# Nanobody replacements against a DUF4440 domain-containing protein

The target, a DUF4440 domain-containing protein from Bacteroidota: MNSQELIELTKDLIYHATHFDVPYVKEIYADKFLIANVDKDGGVETLNKEQLVAFVQGNKNANIAPLSTKTEFHYAICDENMGMVVITRELELNGKPSRKFLTVIWENISGKWQVVKESSIVRD

The starting binder, a nanobody (VHH) of 116 residues: QLQLVESGGGLVQAGGSLRLSCTASGSSNIMGWFRQGPGKEREFVAVILWSDGTTYYVDSVKGRFTISRDNAKNTLYLQMNSLKSEDTAVYYCAAGDPESFSYDYWGKGTRVTVSS

Here is the predicted structure of the unmutated complex.
Amino acid sequence: MNSQELIELTKDLIYHATHFDVPYVKEIYADKFLIANVDKDGGVETLNKEQLVAFVQGNKNANIAPLSTKTEFHYAICDENMGMVVITRELELNGKPSRKFLTVIWENISGKWQVVKESSIVRD
Amino acid sequence: QLQLVESGGGLVQAGGSLRLSCTASGSSNIMGWFRQGPGKEREFVAVILWSDGTTYYVDSVKGRFTISRDNAKNTLYLQMNSLKSEDTAVYYCAAGDPESFSYDYWGKGTRVTVSS
């Protein structure tokens, strides 16, 4: 695994998550997964794997059209065991354009690369 | 813009019960309850998938709290039984935005105080 391969893996994650591919999300996210969502006032809410899968399943069941895949990649680094990718996703919140900055932490778990942590913050 | 209005908070003795309501101005695919106790960060309590009714709870409330919904009224409920002093908090209704994997819509909250 090199940083370019990790970028391509993260592009695949974004595509499948935005298209509500529940089987893919269940496999690629580690059981220990946690995301910390930070709002603009510094408030934090966390989601685990079950809650993330619930979001993806809920959107699929509601027949929501695929979300935007528009993503800017800022940084990627990895070694044989761990990787980090820093991105900005463009999305729409409350009917208005918004940007979400995310850090995605990957781990090689028994020969399988999985997402183990995410941190996000919304910017104006 | 989705608007959320909580009600049903109040003062209750330990071991007692209380039912919170949250009326939504529209639908969302995922809704839930969060709470913020004195001097603490806001924490997840319970969530329900609107489409199929699947629920998830924080461990500290499992078996005591029940989240439910009334789709016809766009209303979310939290039945709180066997209340403890540590359940004292402002309780917030929240809804997920389909464009994000986070809770982007929040009510103003309703206060629950559990006395010993």

The site centred on a helical stretch of the target, from Glu50 to Asn59, and on nearby strands and loops. In the starting complex, binder Ile30, Phe101 and Tyr103 gathered around target Phe55, binder Leu49 lay against target Ala54 and Gly58, and binder Asn29 hydrogen-bonded to target Asn59. The binder's third complementarity-determining region (CDR3) also reached target Leu67, Glu92, Leu93 and Asn94.

All structures and changes in binding were computed, not measured. Numbering runs sequentially along each chain and follows no antibody scheme.

## Y56K

The Y56K variant gave a large loss in predicted affinity. Binder Tyr56, just past CDR2, had rested against target Glu50 and Ala54. A lysine could in principle pair with that glutamate, but the variant could not be placed reliably on the target, so no new contacts were available to explain the loss. The starting design remained the running best.

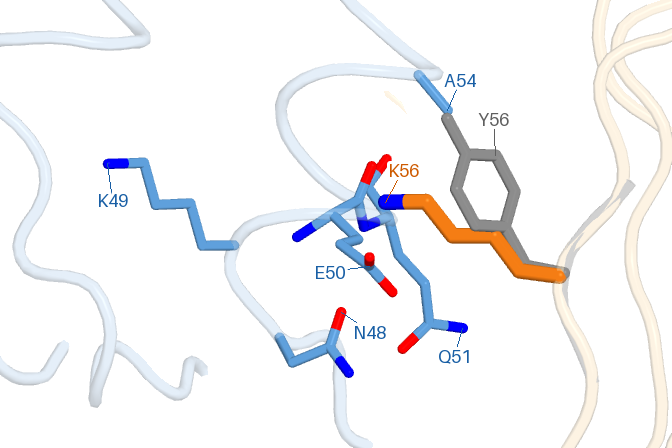
Y56K laid onto the earlier pose near target Glu50, Gln51 and Ala54, with the old side chain gray, the new one orange and target residues blue. Here and below, any dashes link polar atoms that lie close in one sampled model; some don't hold up in repeat predictions, and the text doesn't count them.

## S51V

The S51V change was predicted to help binding greatly. In CDR2, binder Ser51 had only grazed target Asn61, whereas valine nestled against both Asn61 and Ala62. Binder Asn29 also gained contact with target Ala62, and the backbone of binder Pro98 formed a hydrogen bond to target Asn59. A compact, branched nonpolar group probably fitted this end of the helix better than a small hydroxyl did. S51V was carried forward.

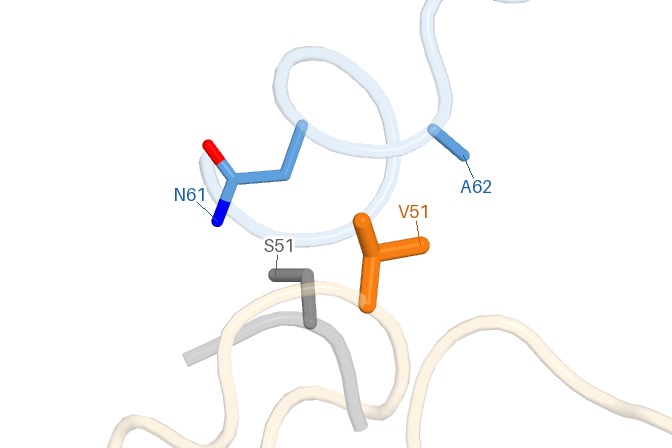
S51V beside target Asn61 and Ala62.

## E99N

With E99N, the binder's modelled hold on the target loosened sharply. In CDR3, binder Glu99 had lain against target Leu67, Leu91 and Glu92, with a backbone hydrogen bond to target Arg89. Asparagine still touched Leu67 and Glu92 and hydrogen-bonded to the backbone of Glu92, but it gave up Leu91 and Arg89. Binder Asn29 also parted from target Ala62. In this background, those losses may have outweighed the relief of removing a negative charge beside a target glutamate. The running best was unchanged.

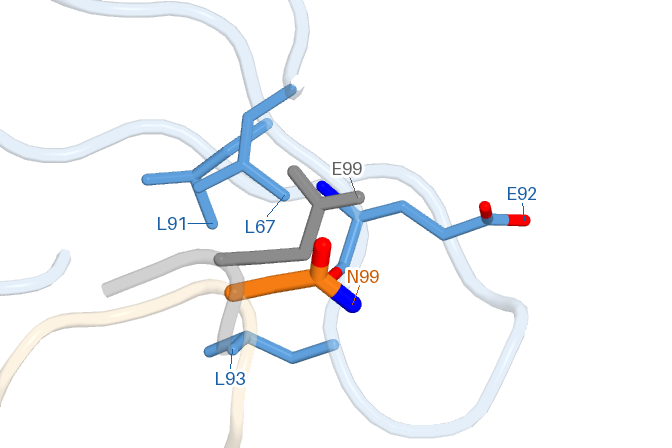
E99N among target Leu67, Leu91, Glu92 and Leu93.

## Y56K and E99N

Following Y56K and E99N together, the complex showed improved predicted binding. Binder Lys56 gave up the tyrosine's contacts with target Glu50 and Ala54 and found no lasting partner. Binder Asn99 touched target Glu92 and hydrogen-bonded to its backbone, leaving target Leu67, Arg89 and Leu91 behind. Elsewhere, binder Asp97 gained a hydrogen bond to the backbone of target Asn94, and binder Leu49 lost touch with target Gly58.

Each replacement had been very costly alone, although Y56K had been tried before Val51 was present. The contacts did not readily explain the reversal, and neither replacement could be credited separately. Both joined S51V in the running best.

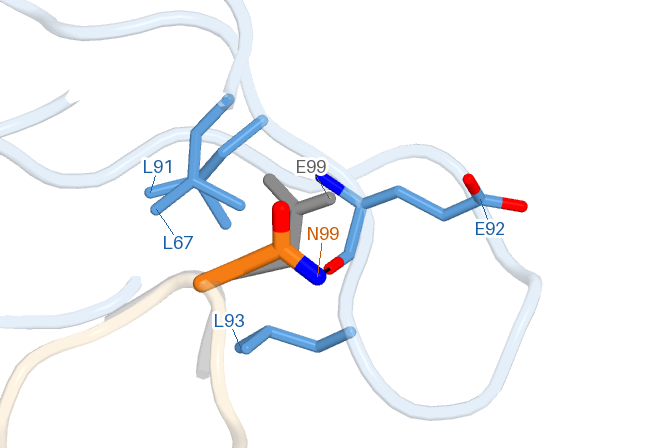
E99N in the paired variant, with target Leu67, Leu91, Glu92 and Leu93.

## V51L and S100W

Relative to the running best, V51L with S100W was predicted to strongly disfavor complex formation. Binder Val51 had fitted against target Asn61 and Ala62, and the backbone of binder Ser100 had hydrogen-bonded to target Lys100. No dependable bound arrangement emerged for the variant. Both replacements added bulk, so crowding at either position was a plausible cause. Neither was kept.

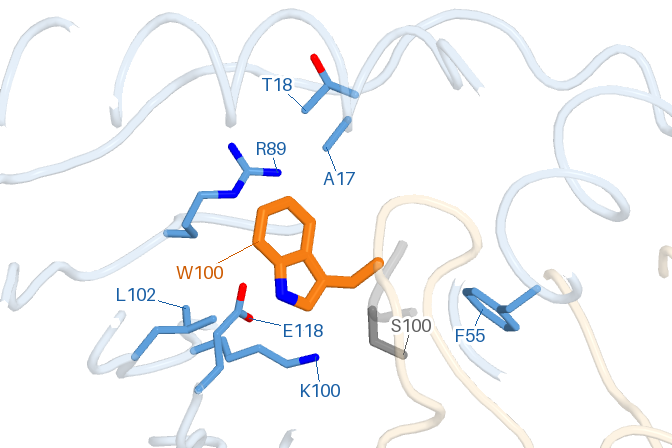
S100W with nearby target residues including Phe55, Arg89 and Lys100.

## L49V

The L49V variant brought a steep drop in predicted affinity. Binder Leu49, in CDR2, had lain along the target helix at Ala54 and Gln57, and with valine the binder's placement became uncertain. Valine is also nonpolar, but it is shorter and branches closer to the backbone, which suggested that leucine's reach or shape mattered here. Leu49 stayed.

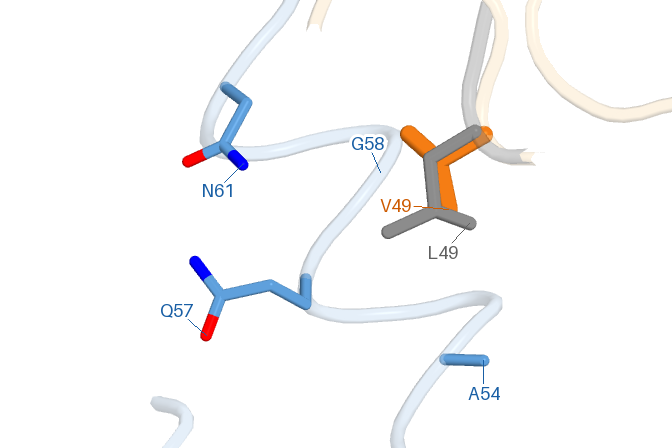
L49V facing target Ala54, Gln57, Gly58 and Asn61.

## I30V and N99Q

With I30V and N99Q, the binder's computed hold on the target tightened. In CDR1, binder Ile30 had touched target Ala54 and Phe55, and the smaller valine kept only Phe55. Binder Gln99 lost the asparagine's hydrogen bond to the backbone of target Glu92, but stayed against that residue and reached target Leu91. The bond from binder Asp97 to the backbone of target Asn94 disappeared.

Glutamine offers the length of glutamate without its charge, which may have suited a patch holding both a leucine and an acid. Its contribution could not be separated from that of Val30, and both were carried forward.

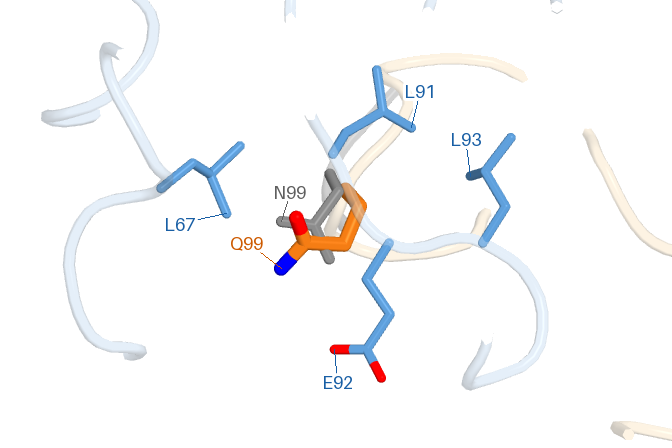
N99Q next to target Leu67, Leu91, Glu92 and Leu93.

## L49K and P98A

Following L49K and P98A, the complex showed severely impaired predicted binding. Binder Leu49 had covered target Ala54 and Gln57, while the backbone of binder Pro98 had hydrogen-bonded to target Asn59. The variant settled into no trustworthy position. Lysine may have brought an unwelcome charge to the helix face, or alanine may have freed a loop that proline had held in shape. The running best stood.

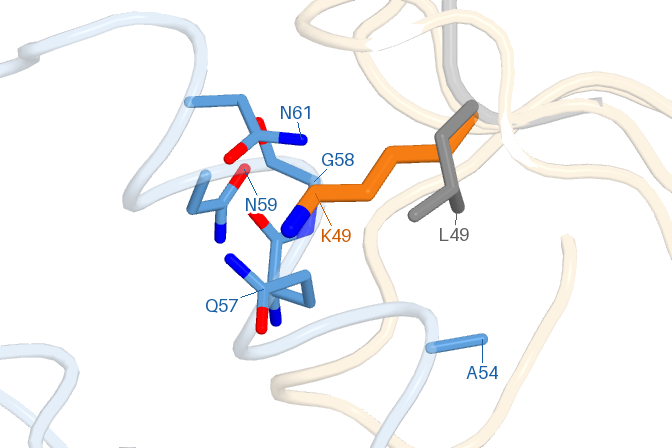
L49K superposed on the earlier pose, near target Ala54, Gln57 and Gly58.

## D52R and Y103F

The combined D52R and Y103F change was predicted to hurt binding badly. Binder Asp52, in CDR2, had hydrogen-bonded to target Asn61, and binder Tyr103, in CDR3, had leaned on target Leu47 and Phe55. The new interface was too uncertain to read. Reversing the charge and lengthening the side chain at position 52 was the larger chemical change, but loss of the tyrosine hydroxyl could not be excluded as a cause. Both replacements were dropped.

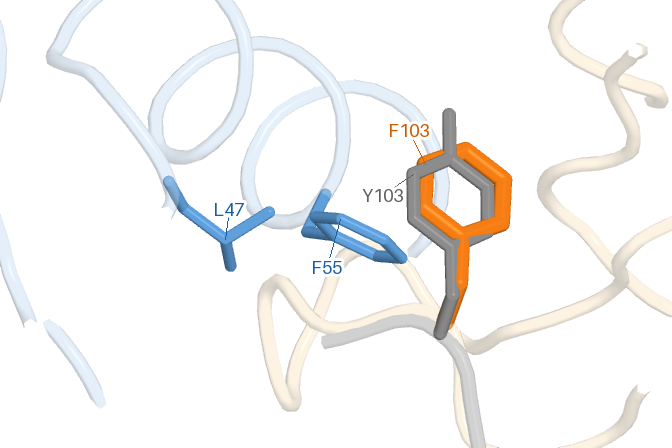
Y103F laid onto the earlier pose beside target Leu47 and Phe55.

## F101W and Y105N

Relative to the running best, F101W with Y105N seemed to weigh heavily against complex formation in the prediction. Binder Phe101 had occupied a hydrophobic patch of target Phe20, Phe55, Val56 and Leu67. Tryptophan kept the last three and exchanged Phe20 for target Ala17 and Leu52. Binder Tyr105 had both touched and hydrogen-bonded to target Asn94, whereas asparagine made no persistent contact.

Binder Gln99 gained contact with target Leu67 and a hydrogen bond to the backbone of target Glu92, while binder Asp97 lost target Leu93. Release of the target's Leu93 and Asn94 may have outweighed the additions, although the larger ring could also have fitted poorly. The variant was set aside.

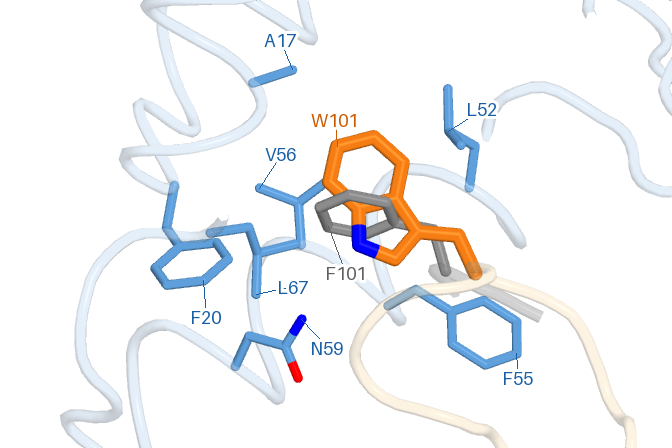
F101W among target Ala17, Phe20, Leu52, Phe55, Val56 and Leu67.

## Y103K and Y105R

The variant with Y103K and Y105R showed a large loss of predicted affinity. Binder Tyr103 had covered target Leu47 and Phe55, and binder Tyr105 had engaged target Asn94 through packing and a hydrogen bond. No convincing complex remained. Flexible, positively charged chains were probably poor substitutes for the flat rings, though the cost could not be divided between them. Both tyrosines were retained.

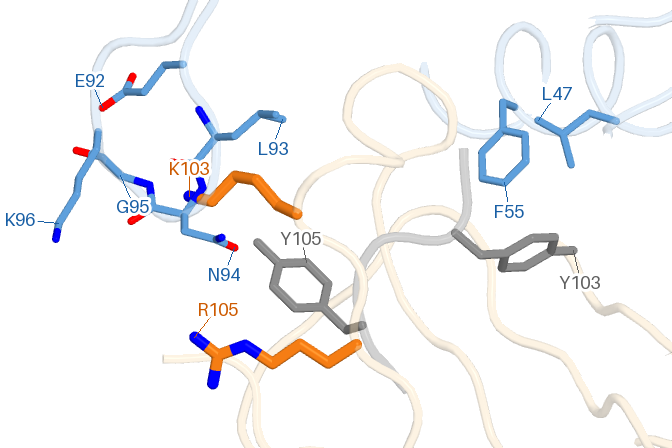
Y103K and Y105R superposed on the earlier pose, with target Leu47, Phe55, Leu93 and Asn94.

## V30N and S102V

With V30N and S102V, the binder's predicted grip weakened greatly. Binder Val30 had sat against target Phe55, while binder Ser102 had only brushed target Asn37, Leu47 and Phe55. The variant's position on the target was unresolved. A polar amide may have suited the phenyl ring poorly, or a branched side chain at position 102 may have strained CDR3. Neither replacement went forward.

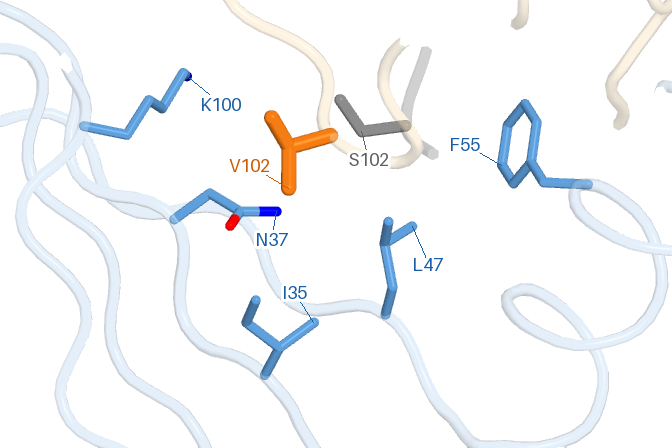
S102V near target Ile35, Asn37, Leu47, Phe55 and Lys100.

## L49Y and V51K

Following L49Y and V51K, modelled binding was much poorer. Binder Leu49 and Val51 had together lined the target helix, the first at Ala54 and Gln57 and the second at Asn61 and Ala62. No reliable placement was found for the variant. The broad ring, the long charged chain or both may have prevented CDR2 from lying close to that surface. The running best was kept.

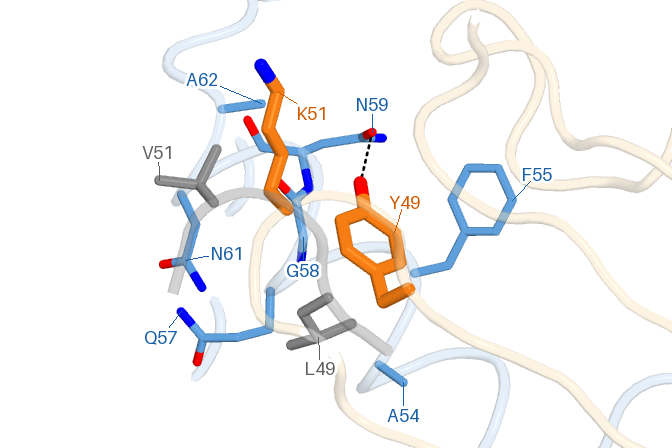
L49Y and V51K along target Ala54, Gln57, Gly58, Asn61 and Ala62.

## D52N and Y103E

The D52N and Y103E change did great harm to predicted binding. Binder Asp52 had bonded to target Asn61, and binder Tyr103 had rested on target Leu47 and Phe55, but the new contacts could not be established. Asparagine could in principle have kept a hydrogen bond, though it lacked the charge, and glutamate would have placed an acid against nonpolar side chains. Either could have contributed, and neither was adopted.

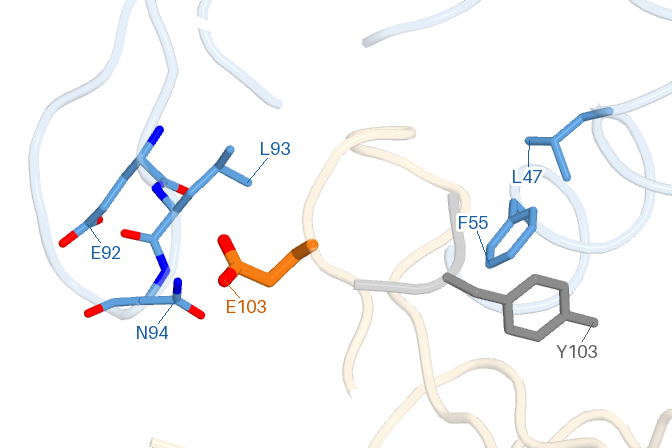
Y103E laid onto the earlier pose, with target Leu47, Phe55 and Leu93.

## D52S

Relative to the running best, D52S was computed to make complex formation far less favorable. Binder Asp52 had hydrogen-bonded to target Asn61, and with serine the complex had no well-defined geometry. Serine may have been too short to make that bond, or the carboxylate itself may have mattered. This single replacement showed that the position was sensitive in its own right, and Asp52 stayed.

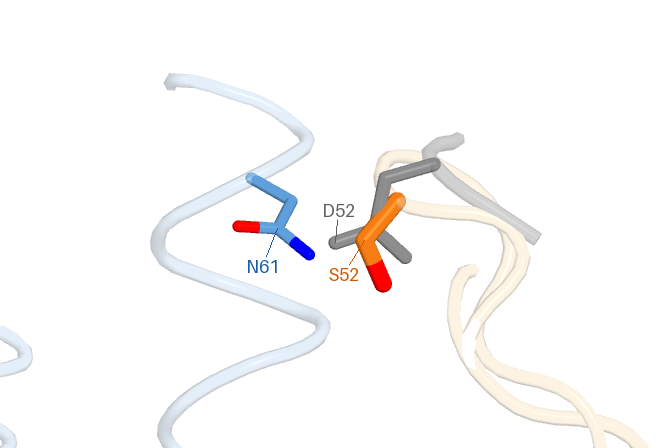
D52S superposed on the earlier pose beside target Asn61.

## N29P and L49Y

The variant with N29P and L49Y suffered a heavy loss in predicted affinity. Binder Asn29 had touched target Gly58 and hydrogen-bonded to target Asn59, while binder Leu49 had met target Ala54 and Gln57. The binder could no longer be positioned with confidence. Proline lacks asparagine's amide side chain and restricts the backbone, but L49Y had already appeared in another poor variant, so the cause could have lain with either. Neither was carried forward.

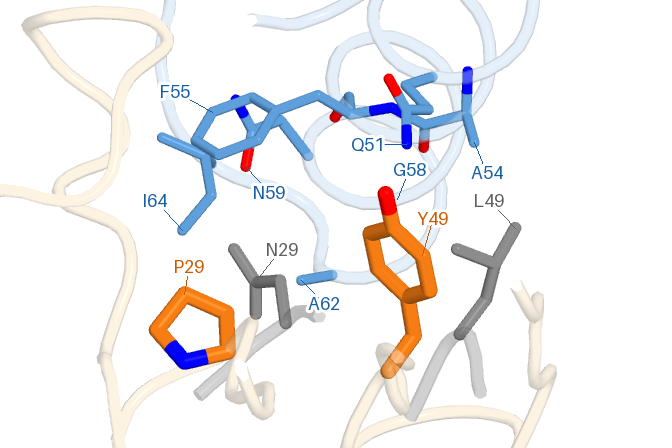
L49Y and N29P with target Ala54, Phe55, Gly58, Asn59 and Ala62.

## The final design and what the target wants

The best design overall was the one reached with I30V and N99Q: QLQLVESGGGLVQAGGSLRLSCTASGSSNVMGWFRQGPGKEREFVAVILWVDGTTKYVDSVKGRFTISRDNAKNTLYLQMNSLKSEDTAVYYCAAGDPQSFSYDYWGKGTRVTVSS

It differed from the start by I30V, S51V, Y56K and E99Q, and was predicted to bind far better, through a confidently modelled interface. In this complex binder Lys56 formed a salt bridge with target Glu50, although it had lacked a stable partner when first adopted.

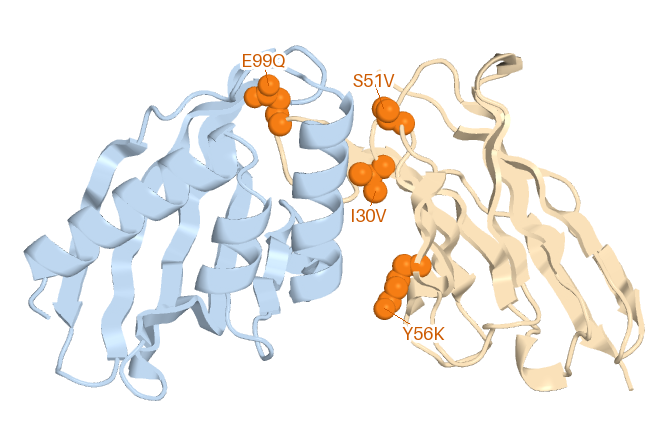
The whole final complex, with the target pale blue, the binder pale orange and the side chains that differ from the start as orange spheres.

The predictions favored nonpolar cover around target Phe55, supplied by binder Val30, Phe101 and Tyr103. They also favored aliphatic side chains of modest size along the target helix, with leucine at binder position 49 and valine at 51. Those two positions, and binder Asp52 facing target Asn61, had the clearest support from single replacements.

Around that core, the favored design held target Asn59 through binder Asn29 and the Pro98 backbone, target Lys100 through the binder's Ser100 backbone, and target Asn94 through binder Tyr105. It set neutral binder Gln99 against target Leu91 and Glu92. These preferences, like those around target Phe55, were less certain because they came from paired replacements.

The predictions argued against shortening binder Leu49 or Asp52 and, more tentatively, against adding bulk or positive charge in CDR2 or exchanging the CDR3 tyrosines for charged or small polar residues. They also favored judging binder positions 56 and 99 in context, since replacements that did poorly alone improved predicted binding when combined in the Val51 background.